# Changing a nanobody against the flagellar protein FliT

A phenylalanine, set among aliphatic and charged side chains on a helical surface, marked the site on the target, the gammaproteobacterial flagellar protein FliT. The binder was a nanobody, numbered here sequentially along its chain. Every structure and binding outcome below was computed, not measured.

Target sequence: MPSRQQHWEAIVALSRRMQSLAREGQWDEVTALELQRRNDMEAFFSRQVTADEAEFIAEGIREVMDLDRETMVRCAAAREETGKQAGVVHQGRRMEAAYNGNR

Starting nanobody: QVQLVESGGGLVQAGASLRLSCAASGSTSDYVLQIFGWYRQAPGKQRELVAAINVVFNIKNYADSVKGRFTISRDRAKNMVYLQMNSLKPEDTAVYYCNFRAWDRGKSEESWGQGTQVTVSS

Computed backbone of the complex, before any changes:
Amino acid sequence: MPSRQQHWEAIVALSRRMQSLAREGQWDEVTALELQRRNDMEAFFSRQVTADEAEFIAEGIREVMDLDRETMVRCAAAREETGKQAGVVHQGRRMEAAYNGNR
Amino acid sequence: QVQLVESGGGLVQAGASLRLSCAASGSTSDYVLQIFGWYRQAPGKQRELVAAINVVFNIKNYADSVKGRFTISRDRAKNMVYLQMNSLKPEDTAVYYCNFRAWDRGKSEESWGQGTQVTVSS
């Protein structure tokens, strides 16, 4: 069974993989990974966050926010060039709004 | 430092509903991990988590004993956190506390409200 920290780091790794796929223009795969990550985050946060894990969770959140910002920029650029609308654009706007409105 | 004030407690019959409110004031902008929670403490028992909401991802979690009956929610504009309690049972009788915990880069904050009594008669 993966530890709590291993579970969290697997979630963060999905964001790194999403960025890699976005750099390659693999938008269908980016969308699939975003859905998987959301499901994994809901499962992860279904348990109470304790003080001894809070630091590694917070560090991972900062990384996810940074990675998602790049993925959103690349998705927007691809959408403008092709006229296609990637699912990641809608999901990224929801996540960015949540980040920005967290005050 | 965040300050928390609970309201909405009272005496109700089993099967009834109540909505608890928690008004939050103060600054939280420096923290990337922020969690509001509702805890409860019955006489002679330890304080236990009832529900929590991760503010950044809007992800909610619940104690098994309240799943399907209680709902936590947040109104960001009003800086309010709510606990909707449906199908109340006598074992839900407790003082309910609002909690805020936040963490970032080697700093942390925790705040508690004063509590609001919920009594469910059989």

The nanobody's CDR2 loop lay against that phenylalanine, the target's Phe45, while CDR1 and CDR3 covered neighboring helix and loop residues. Each mutant was built on the working design, the best so far, and compared with it. All changes were in the binder.

## L33R

Leu33 in CDR1 packed against the target's Ala54, Ile57 and Ile61. The L33R mutant was predicted to associate far less readily than the working design. No reliable pose emerged, probably because this hydrophobic patch could not compensate a buried charge.

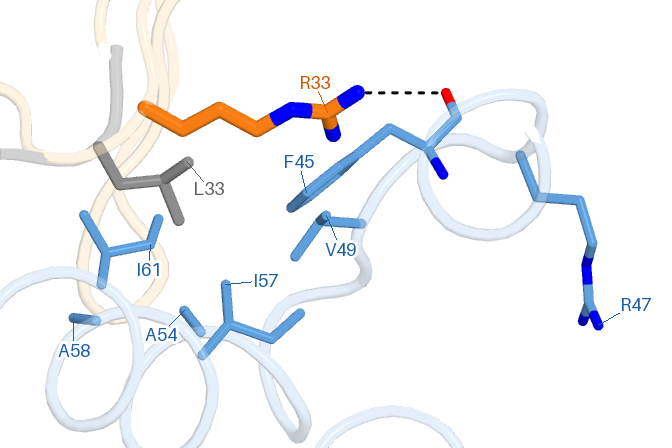
L33R near target Ala54, Ile57 and Ile61, with the old side chain gray, the new one orange and target residues blue. In every panel, a dashed line is a polar contact in that particular model; the discussion ignores those that don't recur across predictions.

## R101E

Arg101 in CDR3 only grazed the target's Gln48 and Val49. R101E disfavored predicted binding and left the pose uncertain. Such faint contacts explained little, though a carboxylate may have been unwelcome near the loop's backbone carbonyls.

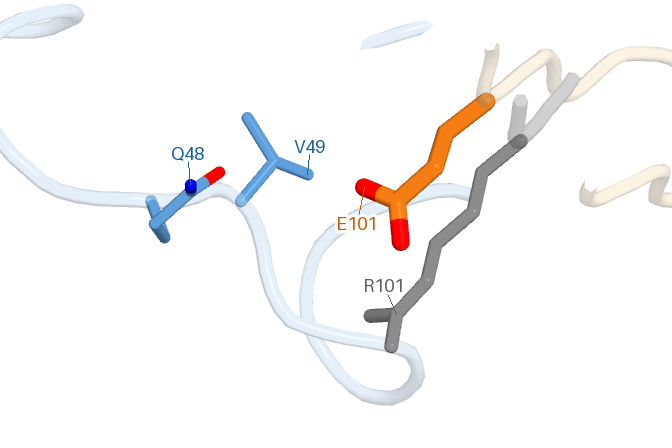
R101E near target Gln48 and Val49.

## I59K+W103F+D104Y

Ile59 in CDR2 touched the target's Met41, Glu42 and Phe45. In CDR3, Trp103 rested on target Val49 and Ala54, and Asp104 formed a salt bridge with target Arg62. Against the working design, this mutant was computed to be much weaker, with no dependable pose. Lost packing or the lost charge pair could have been responsible.

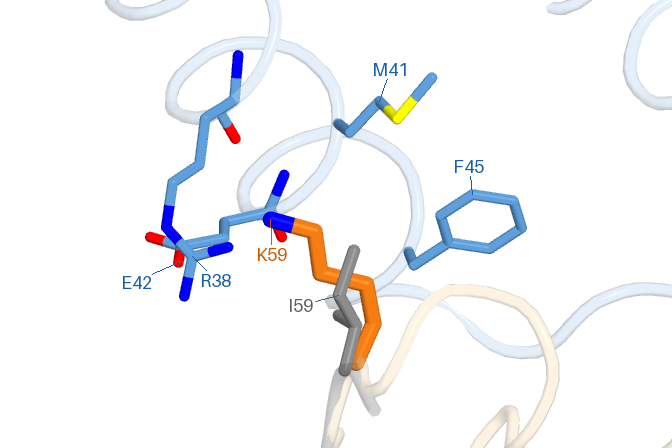
I59K overlaid on the earlier pose, near target Met41, Glu42 and Phe45.

## V56H

Val56 in CDR2 packed on the target's Tyr99. Predicted engagement intensified with V56H, which became the working design. The pose shifted and His56 met target Met65. The binder's Val32, Leu33 and Phe57 gained contacts with target Ile61, Ala58 and Val64, respectively, although Phe57 left Phe45. The ring may have helped by settling both loops along this helix.

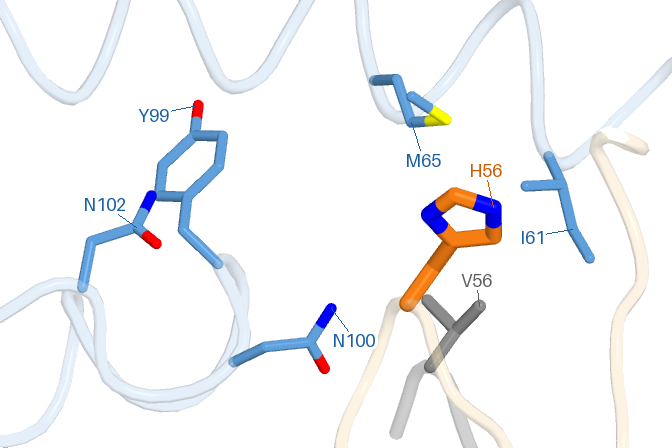
V56H with target Ile61, Met65 and Tyr99.

## I35Y

Ile35 in CDR1 lay against the target's Val49. With I35Y, the nanobody was expected to be a looser partner. Tyrosine still touched Val49, but Leu33 lost target Ala58, and Arg101 lost a hydrogen bond it had by then formed to the Val49 backbone. The larger ring probably displaced its neighbors.

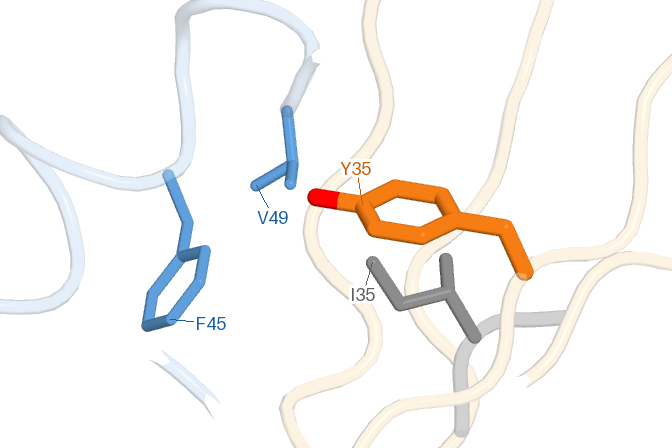
I35Y beside target Phe45 and Val49.

## L33W

Leu33 now contacted the target's Ala54, Ile57, Ala58 and Ile61. The L33W mutant was modelled as associating much less readily and could not be placed with confidence. Tryptophan, although hydrophobic, was probably too bulky for the space.

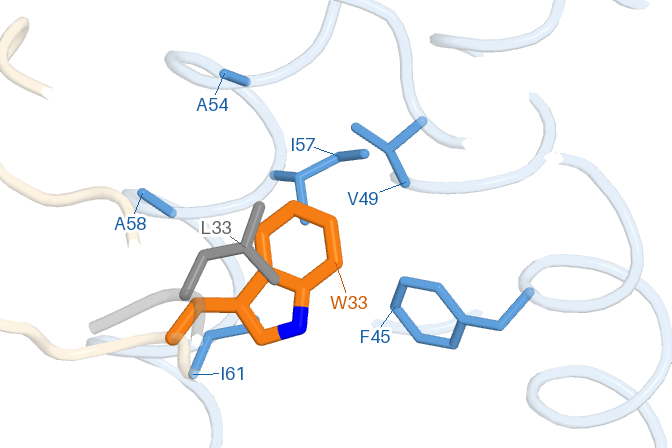
L33W among target Ala54, Ile57, Ala58 and Ile61.

## W103R

Trp103 covered the target's Val49 and Ala54. W103R strongly disfavored binding in the prediction. Arginine kept only the Ala54 contact, so it apparently brought a charge to the interface without finding a partner or replacing the lost packing.

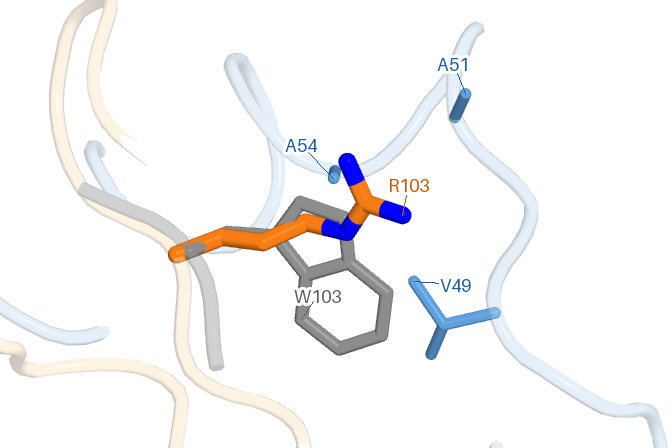
W103R near target Val49, Ala51 and Ala54.

## L33I

L33I exchanged the leucine on target Ala54, Ile57, Ala58 and Ile61 for its isomer. Predicted binding was weaker than the working design's. Ile33 missed Ile61, and the binder lost contacts with target Phe45, Gln48 and the Val49 backbone, despite a new hydrogen bond from Asn61 to the target's Glu42 backbone. Branching closer to the main chain seemed to spoil the fit.

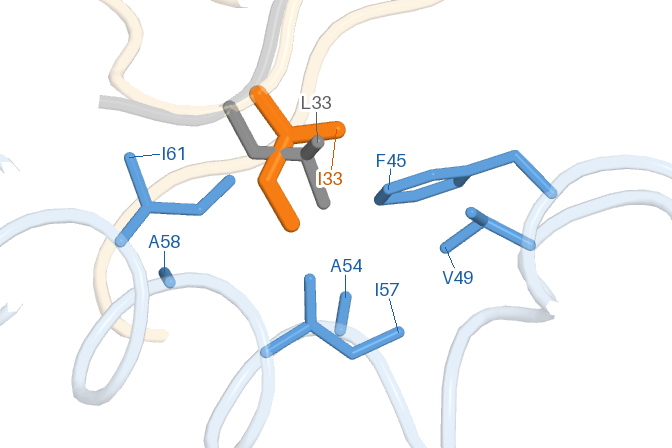
L33I among target Ala54, Ile57, Ala58 and Ile61.

## L33F+D104W+R105L

Leu33 occupied its hydrophobic patch, Asp104 paired with the target's Arg62, and CDR3's Arg105 sat close to that same positive charge. Computed engagement waned sharply, and no trustworthy pose remained. Any relief of charge repulsion may have been outweighed by crowding at position 33 or the missing salt bridge.

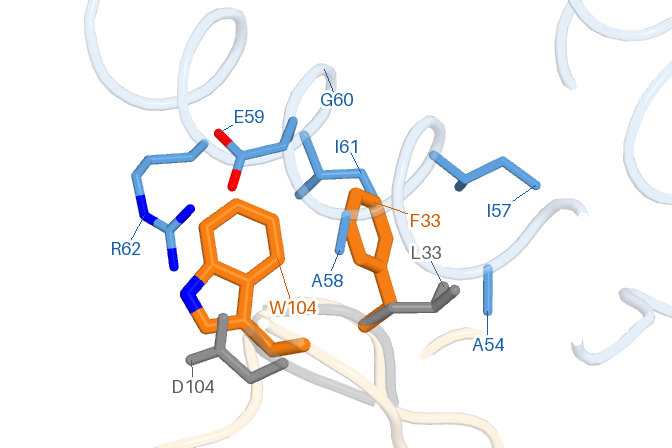
L33F and D104W overlaid on the earlier pose, near target Ala54, Ile57, Ile61 and Arg62.

## I35V

I35V trimmed a carbon from the side chain touching the target's Val49. The mutant was predicted to be a looser partner. Valine made no lasting target contact, and the binder's Gly106 lost a backbone hydrogen bond to target Glu55. With tyrosine apparently too large and valine too short, isoleucine looked well sized.

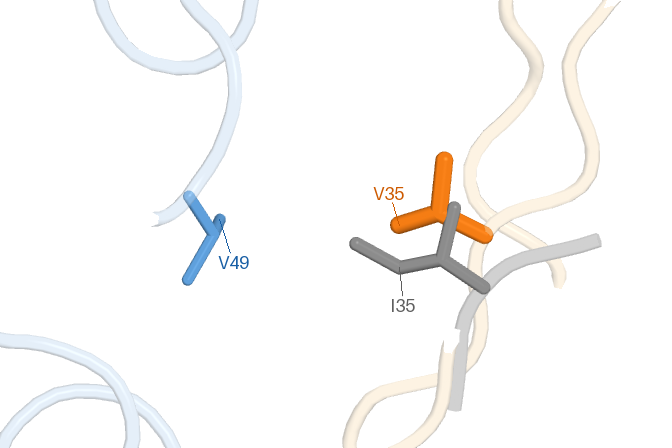
I35V beside target Val49.

## H56V+N58G+R101N

His56 packed on the target's Met65, Asn58 in CDR2 had no stable contact, and Arg101 hydrogen-bonded to the target's Val49 backbone. This mutant was expected to associate less readily. Val56 returned to target Tyr99, neither Gly58 nor Asn101 held the target, and the extra contacts of Val32 and Leu33 disappeared. This resembled V56H in reverse, though the other changes could have contributed.

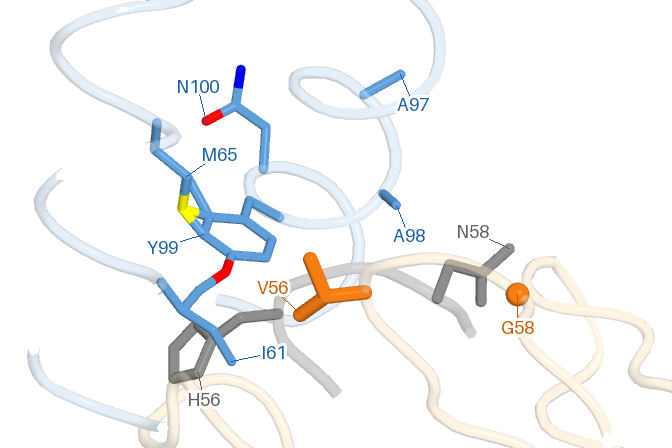
H56V and N58G with target Ile61, Met65 and Tyr99.

## W103Q

Trp103 still rested on the target's Val49 and Ala54. W103Q favored predicted binding and was carried into the working design. Gln103 gave up Val49 but packed on target Ala54, Glu55 and Ala58 and hydrogen-bonded to Glu55. The binder's Phe57 traded target Val64 for Phase-neighboring Phe45. A neutral amide seemed to suit this partly polar surface, making a bond that neither tryptophan nor arginine had made.

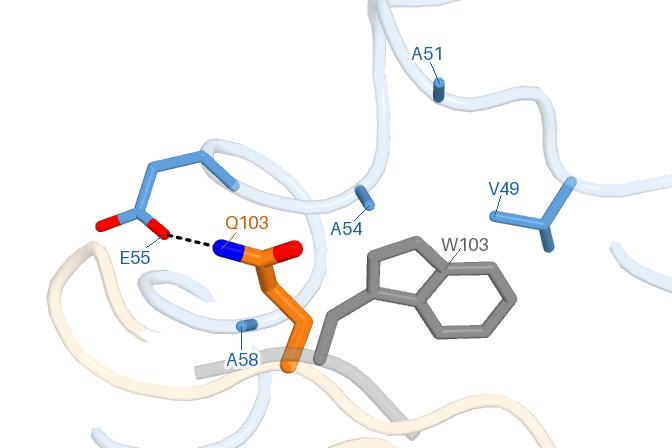
W103Q near target Ala54, Glu55 and Ala58.

## V32D+F57V+D104W

Val32 in CDR1 touched the target's Ala58, Ile61 and Met65, Phe57 touched target Met41, Phe45 and Ile61, and Asp104 paired with target Arg62. Predicted binding was far weaker than the working design's, with no credible pose. Charging a nonpolar contact, removing a ring and breaking a salt bridge were all plausible causes.

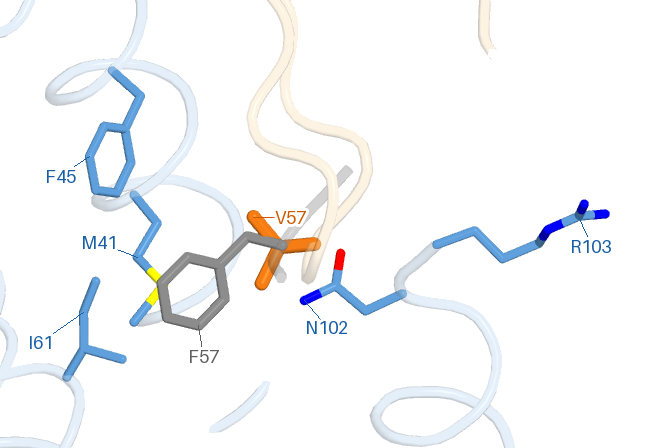
F57V overlaid on the earlier pose, near target Met41, Phe45 and Ile61.

## L33H

Leu33 remained on the target's Ala54, Ile57, Ala58 and Ile61. Modelled engagement fell steeply with L33H. The pose moved, placing His33 on target Phe45, Val49 and Ile61. Phe57 and Ile59 gained target Val64 and Arg38, respectively, but Ile35 lost target Val49, and the framework's Tyr39 and Leu49 lost target Gln48. A flat, polar ring apparently could not fill leucine's place.

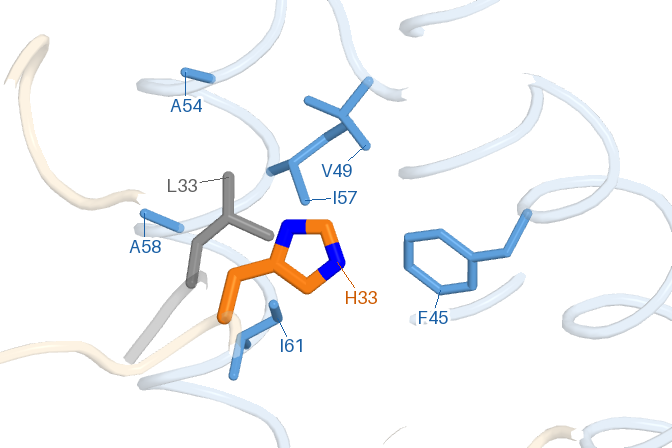
L33H with target Phe45, Val49, Ala54 and Ile61.

## N61I

Asn61 in CDR2 packed on the target's Ser46. N61I was computed to make the nanobody a looser partner. Isoleucine kept that contact and Phe57 regained target Val64, so the contacts did not explain the decline.

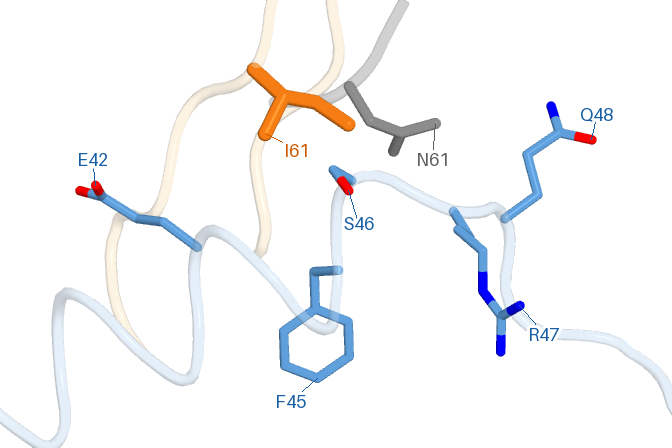
N61I near target Glu42, Phe45 and Ser46.

## Q34K+N54M+N61I

Gln34 in CDR1 had no consistent target contact, Asn54 in CDR2 brushed the target's Phe45, and Asn61 touched target Ser46. This mutant was predicted to associate more readily and became the working design. Lys34 made no steady contact, but Met54 packed on Phe45, and the binder's Ile61 spanned target Glu42, Phe45 and Ser46. Phe57 swapped Phe45 for target Val64, while His56 and Arg101 added packing on target Ile61 and Val49, respectively.

Since N61I alone had been unfavorable, the gain appeared to need one or both accompanying changes. Methionine and isoleucine may have enclosed Phe45 together, but no mutant isolated that effect.

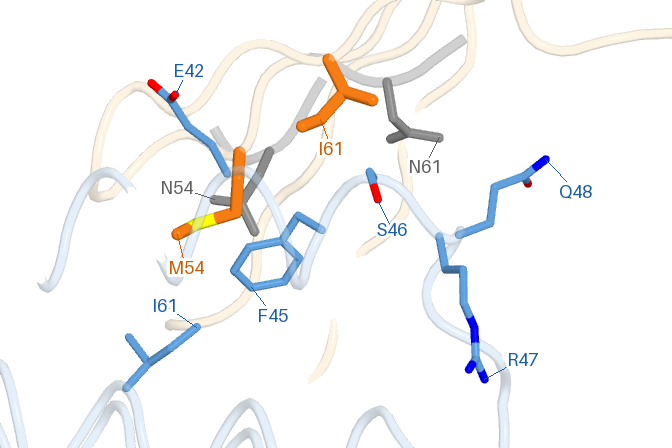
N61I and N54M around target Glu42, Phe45 and Ser46.

## The resulting design

The best design carried Q34K+N54M+V56H+N61I+W103Q. Its predicted binding was far better than the starting nanobody's, with moderate confidence in the interface.

Final nanobody: QVQLVESGGGLVQAGASLRLSCAASGSTSDYVLKIFGWYRQAPGKQRELVAAIMVHFNIKIYADSVKGRFTISRDRAKNMVYLQMNSLKPEDTAVYYCNFRAQDRGKSEESWGQGTQVTVSS

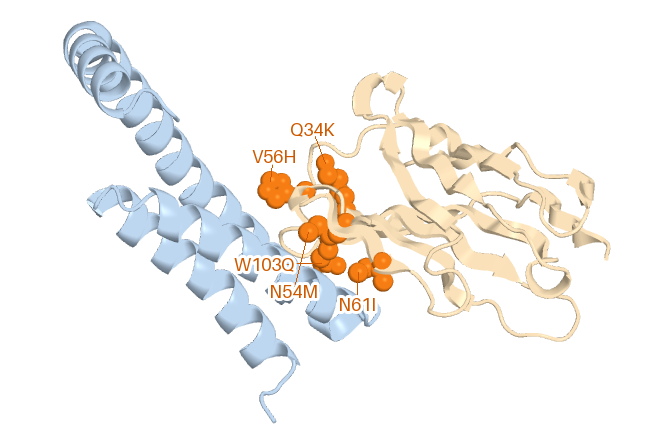
The final complex, with the target pale blue, the binder pale orange and changed side chains as orange spheres.

## What FliT wanted from a binder

The predictions favored closely fitted nonpolar side chains in CDR1: leucine at binder position 33 for the target's Ala54, Ile57, Ala58 and Ile61, and isoleucine at 35 for target Val49. In CDR2 they favored histidine at 56 against target Met65 and, only as a group with Lys34, methionine at 54 and isoleucine at 61 around target Phe45.

In CDR3 they favored glutamine at 103, bonded to target Glu55, and arginine at 101, bonded to the target's Val49 backbone. The binder's nonpolar Val32, Phe57 and Ile59, and Asp104 opposite target Arg62, also seemed worth keeping, though they were changed only in combinations.

The predictions argued against charge, rings or altered branching at binder position 33, a larger or smaller residue at 35, glutamate at 101, arginine at 103, and isoleucine at 61 on its own.